The target was a YdhG-like domain-containing protein from Actinomycetes.

Target sequence: MSAYDQWLAEVPSELKRQKLTEILQWIQRSYPDLTVEIKWKQPMFIDPEGHFIIAFSYSKPNILVAPEGYLIEQFSEKIIAAGYSHGKKLMRIGDNQAVDYDLLSDFIETNLKVRKGTVGFWHKS

Starting nanobody, numbered sequentially along the chain: QVQLQESGGGLVQAGGSLRLSCAASGRFKYGLDRGWYRQAPGKERELVATIFSRGRKYYADSVRGRFTIARDNAKNTVYLQMNSLNPEDTAVYYCNAEPGKTKKRTVDDYWGQGTQVTVSS

Predicted starting complex, target first:
């Protein structure tokens, strides 16, 4: 039983729930040193030093990806090339869009690299 | 085991350029993420740039557009081209290597000894 099972059960769309489940499980398998917690009503992945790495939520038409704003800015061209839209702090994966796991890896691995050895839950730009 | 050796540091006037080199010796079965960190007196060490084992690059905001990281696999060497240098770039620059694959759980990073870069006004 995972920390996000109840959160997933509350997702109203079966399609969105299945995609979110696949993403969250993939992260746990691919990055086993990350812990996941429900914080601010969303699953958040946290590294062994206590840094925020990536979080997920949803809206009616989208899965929302929160990798931190500096990574949205750094990877804006890649996000758009993948066919996704984004704001300053969130990337949007539409219900009919495939999940780009290479891009998720870019977010996670870059944040892990940048945050290694620093202090604080959030990245300070 | 991997050993890293930096070179190319020195004194340069503001607006000038330097190229740092990081030669790696030894063997490693995994692809390595290669990068540069810097530490100025009284400050924490910060990541400057990295080239991931699969070729993707990252630059700190303070150097993006001025610095370029590149890898020469034949020479097992990573370069940091530093253009438009300013006094705030003054620091000891360290090269770093770490495994870029999911098998890095217990493998430590590798570090060079550091090379001084001093930018005068």

All complexes described here were modelled, and the binding outcomes are predictions drawn from them, not measurements.

## Variant 1: Gly100Arg

Gly100, in the binder's CDR3, had no consistent contact with the target. Relative to the starting design, Gly100Arg made the predicted interaction stronger, and this variant became the reference.

The arginine lay against target Glu109 and formed a salt bridge with it, while binder Glu98 stopped packing against target Lys113. The gain probably came from bringing a long, positive side chain within reach of an acidic helix residue.

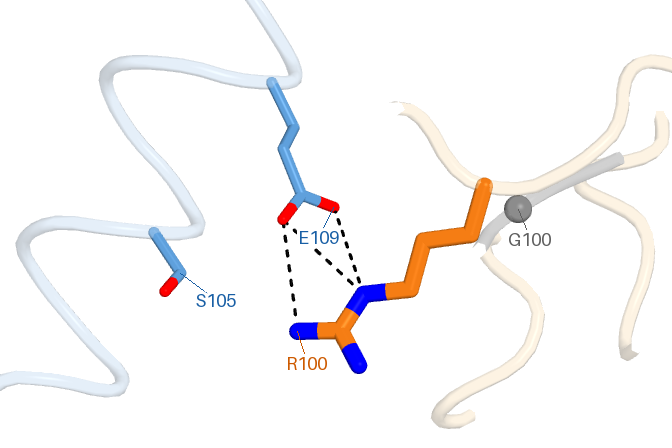
Gly100Arg near target Ser105 and Glu109, with the old residue in gray, the new side chain in orange and target residues in blue. The close-ups each come from a single predicted structure, whose polar contacts are dashed; only those that persist from model to model count as bonds in the text.

## Variant 2: Phe52Tyr, Tyr59Arg, Thr102Ser

In the binder's CDR2, Phe52 rested on target Glu109, Thr110 and Lys113, and Tyr59 made a backbone hydrogen bond to target Gln74. Thr102, in CDR3, leaned on target Tyr31. For this binder, Phe52Tyr, Tyr59Arg and Thr102Ser together greatly hindered predicted binding, and the reference was kept.

The modelled complex was too uncertain to show new contacts. Each substitution altered an interface residue, so this variant alone could not assign the loss.

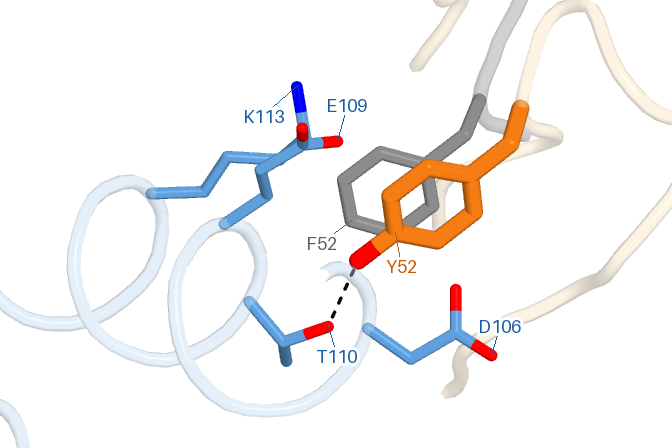
Phe52Tyr with target Asp106, Glu109, Thr110 and Lys113.

## Variant 3: Lys104Ser, Arg105Tyr, Thr106Asn

In the binder's CDR3, Lys104 sat against target Pro32, Arg105 grazed target Asp33, and Thr106 had no lasting contact. With Lys104Ser, Arg105Tyr and Thr106Asn, predicted affinity held about steady, and the substitutions were not carried forward.

All the new residues brushed target Asp33, and Ser104 kept only a light touch on Pro32. Elsewhere, binder Tyr37 came to rest on target Lys113. This stretch of CDR3 seemed peripheral, which would explain its tolerance of different side chains.

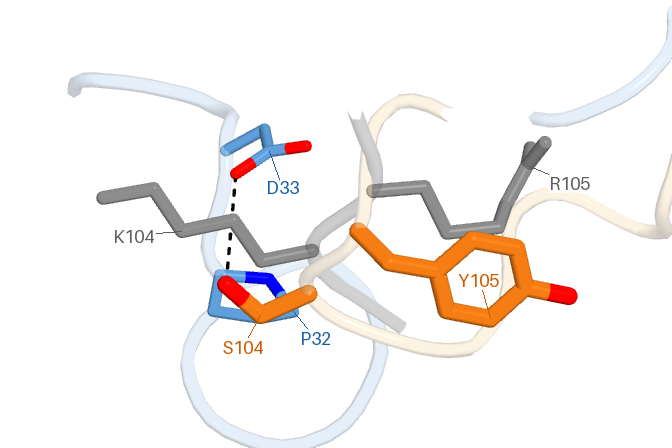
Arg105Tyr and Lys104Ser beside target Pro32 and Asp33.

## Variant 4: Phe52Tyr

Phe52Tyr, now made alone, added a hydroxyl to the binder ring that lay on target Glu109, Thr110 and Lys113. It was a large loss for predicted binding, and the reference stood.

No reliable binding pose emerged. The ring may have fitted the helix too closely to accept an extra polar group. This substitution was enough to account for the result of variant 2, leaving the effects of Tyr59Arg and Thr102Ser unknown.

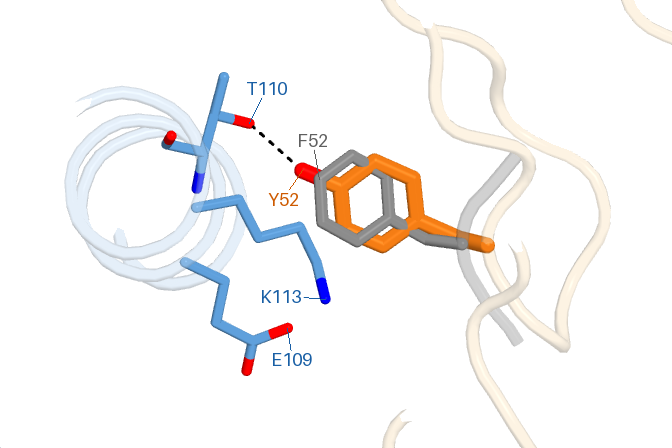
Phe52Tyr with target Glu109, Thr110 and Lys113.

## Variant 5: Phe52Asn

Phe52Asn replaced the same binder ring, which covered target Glu109, Thr110 and Lys113, with a small amide. The variant showed reduced binding in the prediction and was set aside.

Asn52 hydrogen-bonded to target Asp106 but made none of the ring's contacts. The new bond apparently did not make up for uncovering the nonpolar parts of those target side chains.

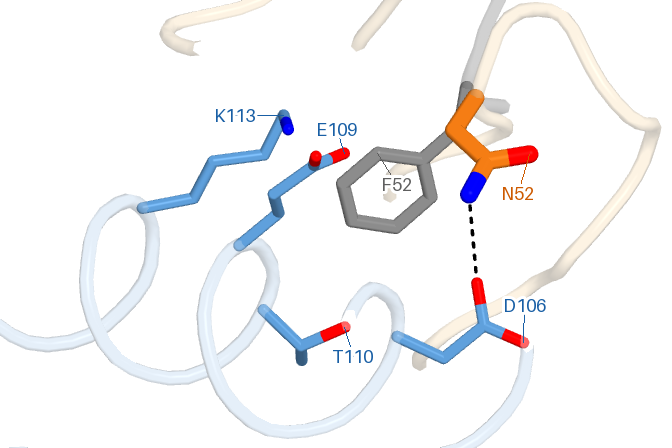
Phe52Asn with target Asp106, Glu109, Thr110 and Lys113.

## Variant 6: Glu98Val

Glu98, in the binder's CDR3, formed salt bridges with target Lys113 and Lys116. Relative to the reference, Glu98Val made the predicted interaction much weaker, so the glutamate stayed.

The variant could not be placed on the target with confidence. Valine cannot pair with lysine's charge, which was the likely cause, although its branched side chain might also have disturbed the loop.

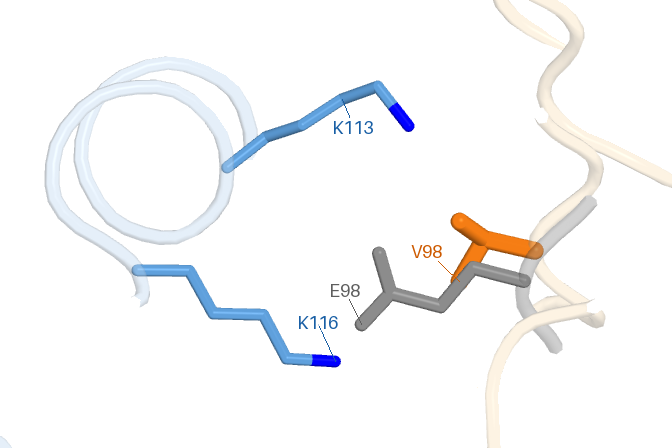
Glu98Val with target Lys113 and Lys116.

## Variant 7: Thr50Gln, Thr102Ser, Arg105Asn

Binder Thr50, in CDR2, just reached target Lys113. In CDR3, Thr102 leaned on target Tyr31 and Arg105 grazed target Asp33. Together, Thr50Gln, Thr102Ser and Arg105Asn severely hindered predicted binding, and none was kept.

No dependable pose was found. The longer glutamine might have crowded the area around target Lys113, or serine might have weakened the Tyr31 contact, but the substitutions were not separated.

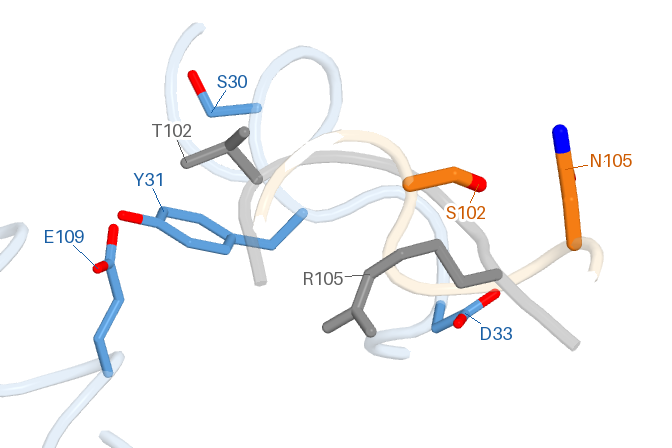
Thr102Ser and Arg105Asn, laid onto the reference's pose, with target Ser30, Tyr31, Asp33 and Glu109.

## Variant 8: Arg56Ser

Arg56, in the binder's CDR2, packed against target Asp106 and formed a salt bridge with it, but also sat near the positive charge of target Lys78. With Arg56Ser, predicted affinity rose sharply, and this variant became the reference.

Ser56 hydrogen-bonded to Asp106, and binder Arg54 settled against target Ser105 and Asp106. Serine probably relieved both repulsion and crowding beside Lys78 while keeping a polar link to the aspartate. The lost salt bridge had apparently been worth less than a good local fit.

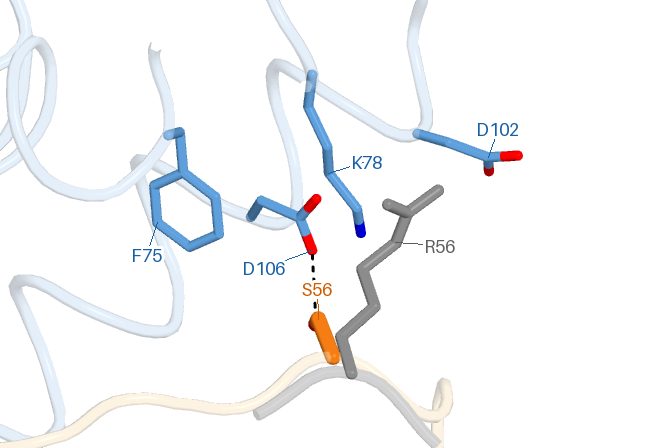
Arg56Ser with target Phe75, Lys78, Asp102 and Asp106.

## Variant 9: Asp33Phe, Phe52Thr, Arg105Tyr

Binder Asp33, in CDR1, sat near the like charge of target Glu109. Phe52 covered target Glu109, Thr110 and Lys113, and Arg105 had no consistent contact in this reference. Asp33Phe, Phe52Thr and Arg105Tyr were jointly a gain for predicted binding, and all were carried into the new reference.

Phe33 took over the patch that Phe52 had covered. Thr52 packed against target Asp106 and hydrogen-bonded to it, while Tyr105 stayed clear of the target. Binder Arg54 gained a backbone hydrogen bond to target Lys78 and traded packing on Ser105 for Asp102, and binder Ser56 reached target Phe75. Binder Leu47 lost its contact with target Lys113, and Glu98 its salt bridge with Lys116.

No substitution could be credited alone. Plausibly, moving the ring to position 33 removed a charge repulsion and kept the patch covered, as Phe52Asn had not, freeing position 52 for a polar contact.

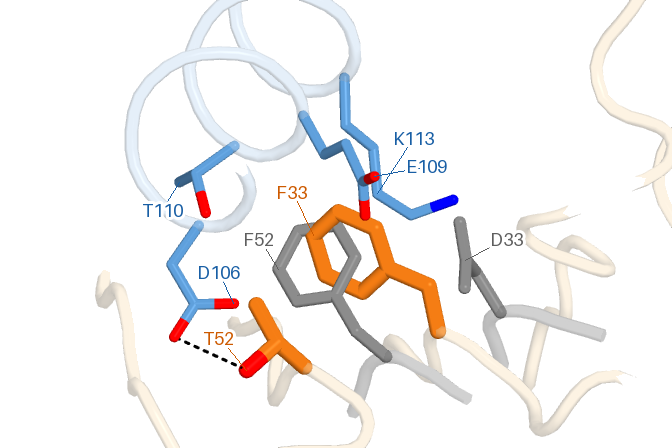
Phe52Thr and Asp33Phe with target Asp106, Glu109, Thr110 and Lys113.

## Variant 10: Ser56Val, Arg100Leu, Tyr105Gly

Binder Ser56 lay against target Phe75 and Asp106 and hydrogen-bonded to the latter. Arg100 paired with target Glu109, and Tyr105 had no lasting contact. The variant with Ser56Val, Arg100Leu and Tyr105Gly showed greatly reduced predicted binding, and the reference remained.

Its pose was too uncertain to interpret. Valine and leucine removed polar partners of the acidic target helix, a likely cost, but the share of each substitution was unknown.

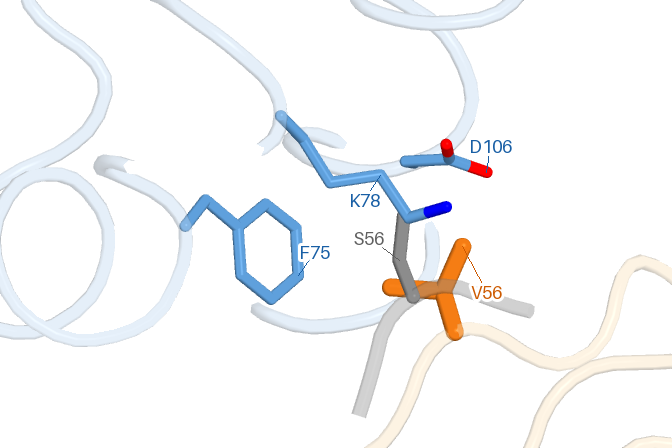
Ser56Val with target Phe75, Lys78 and Asp106.

## Variant 11: Phe33Trp

Binder Phe33 rested on target Glu109, Thr110 and Lys113. Relative to the reference, Phe33Trp made the predicted interaction weaker, and phenylalanine was retained.

Trp33 covered the same residues and added a hydrogen bond to Glu109, so the contacts did not explain the loss. The larger ring may simply have fitted less comfortably.

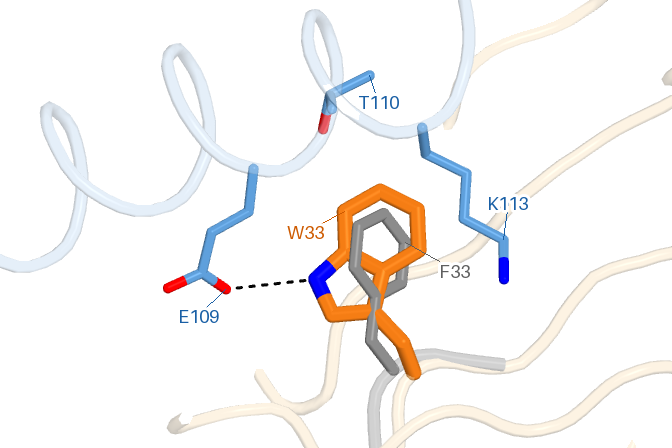
Phe33Trp with target Glu109, Thr110 and Lys113.

## Variant 12: Arg54Ser

Arg54, in the binder's CDR2, formed salt bridges with target Asp106 and Glu109 and packed against Asp102 and Asp106. It also hydrogen-bonded to the backbone of target Asp102 and, through its own backbone, to Lys78. For this binder, Arg54Ser was roughly binding-neutral in the prediction, and the reference was unchanged.

Ser54 kept the backbone bond to Lys78 and hydrogen-bonded to Asp106. The arginine's other contacts seemed to add little, perhaps because water competes well for exposed charges.

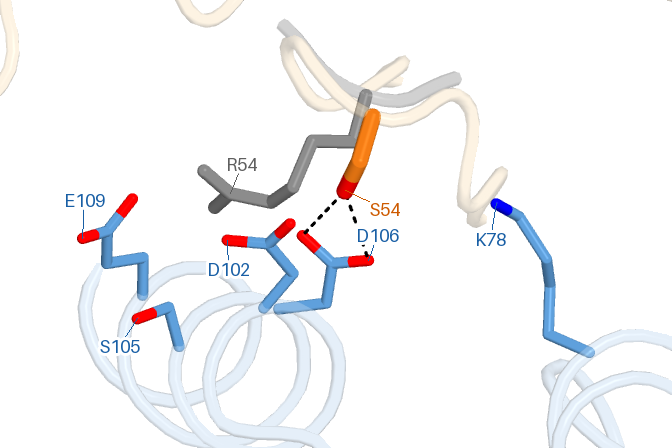
Arg54Ser with target Lys78, Asp102, Ser105, Asp106 and Glu109.

## Variant 13: Ser56His

Binder Ser56 sat against target Phe75 and Asp106, hydrogen-bonding to the aspartate. With Ser56His, predicted affinity fell steeply, and serine was kept.

His56 pressed against Phe75, Lys78 and Asp106 without the hydrogen bond, and binder Arg54 lost its backbone bond to target Lys78. Binder Tyr105 gained packing on target Asp47 and Pro48 and a hydrogen bond to Glu49, which did not compensate. The ring probably needed more room than the site offered and shifted CDR2.

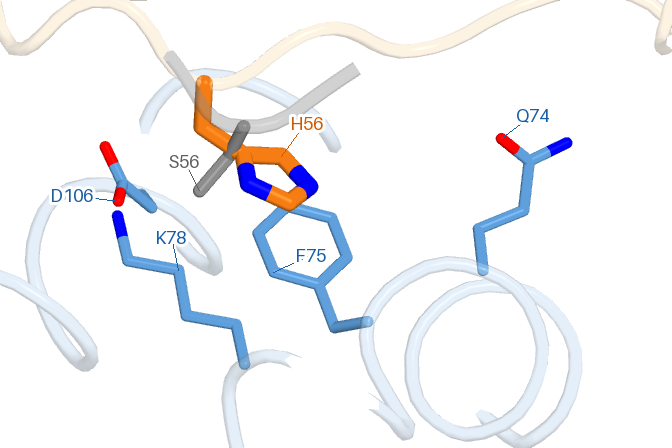
Ser56His with target Gln74, Phe75, Lys78 and Asp106.

## Variant 14: Arg54Gln, Glu98Pro, Tyr105Phe

Binder Arg54 engaged target Lys78, Asp102, Asp106 and Glu109. Glu98 formed a salt bridge with target Lys113, and Tyr105 had no consistent contact. Arg54Gln, Glu98Pro and Tyr105Phe together were a large loss for predicted binding and were dropped.

No trustworthy pose was obtained. Glu98Pro was the main suspect, since valine there had also been costly and proline constrains the backbone, but it was not tested alone.

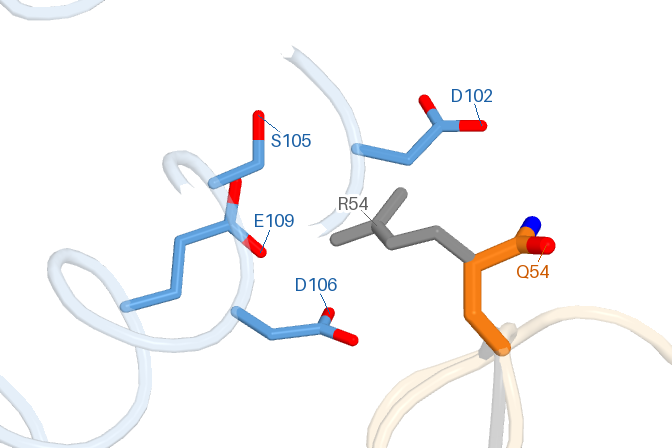
Arg54Gln, laid onto the reference's pose, with target Asp102, Ser105, Asp106 and Glu109.

## Variant 15: Ser56Asn

Ser56Asn put an amide in place of the binder hydroxyl that lay by target Phe75 and bonded to Asp106. The variant showed much poorer predicted binding, and the reference stood.

The model gave no credible pose. Asparagine can also form hydrogen bonds, so polarity alone seemed insufficient. Together with the arginine and histidine results, this suggested a tight size limit.

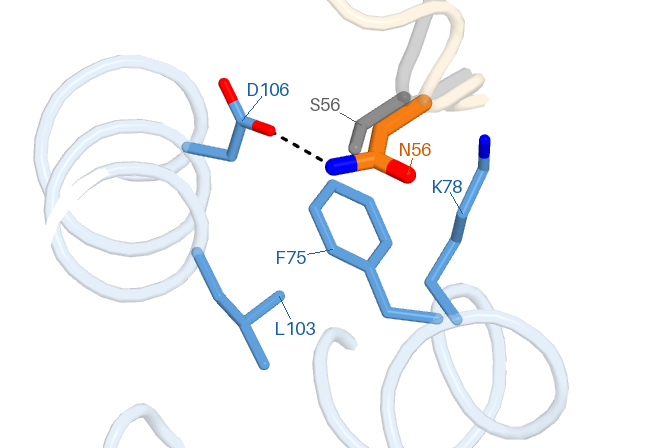
Ser56Asn with target Phe75, Lys78, Leu103 and Asp106.

## Best design and what the target favored

Variant 9 was the best overall, carrying Asp33Phe, Phe52Thr, Arg56Ser, Gly100Arg and Arg105Tyr. Its interface was modelled with confidence, and its predicted binding was far better than that of the starting design.

Final sequence: QVQLQESGGGLVQAGGSLRLSCAASGRFKYGLFRGWYRQAPGKERELVATITSRGSKYYADSVRGRFTIARDNAKNTVYLQMNSLNPEDTAVYYCNAEPRKTKKYTVDDYWGQGTQVTVSS

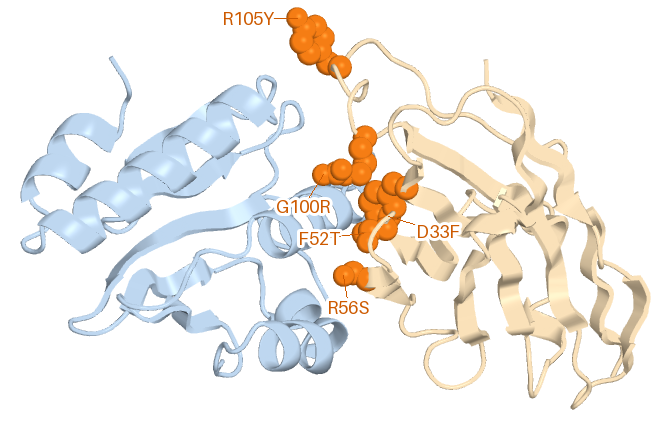
The final complex, with the target in pale blue, the binder in pale orange and the side chains that differ from the start as orange spheres.

The predictions favored a binder fitted to the target helix bearing Asp106, Glu109, Thr110 and Lys113. Phenylalanine suited the patch formed by the last three, and in the best design it came from binder position 33, with Thr52 and Ser56 offering small hydroxyl side chains to target Asp106. Opposite charges completed the fit: binder Arg100 faced target Glu109, and binder Glu98 faced target Lys113.

Several unvaried binder residues also supported the modelled interface. Tyr58 lay on target Tyr70, Gln74, Thr110 and Val114, Leu47 on Val114, and Arg64 paired with target Glu73. Binder Tyr37, Asn96 and Asp109 surrounded target Lys113. Binder position 54 accepted arginine or serine, both keeping the backbone bond to target Lys78, and positions 104 to 106 appeared permissive.

The predictions argued against side chains larger than serine at binder position 56, losing the acid at 98, enlarging the phenylalanine to tyrosine at 52 or tryptophan at 33, and removing that ring without covering its patch from another position.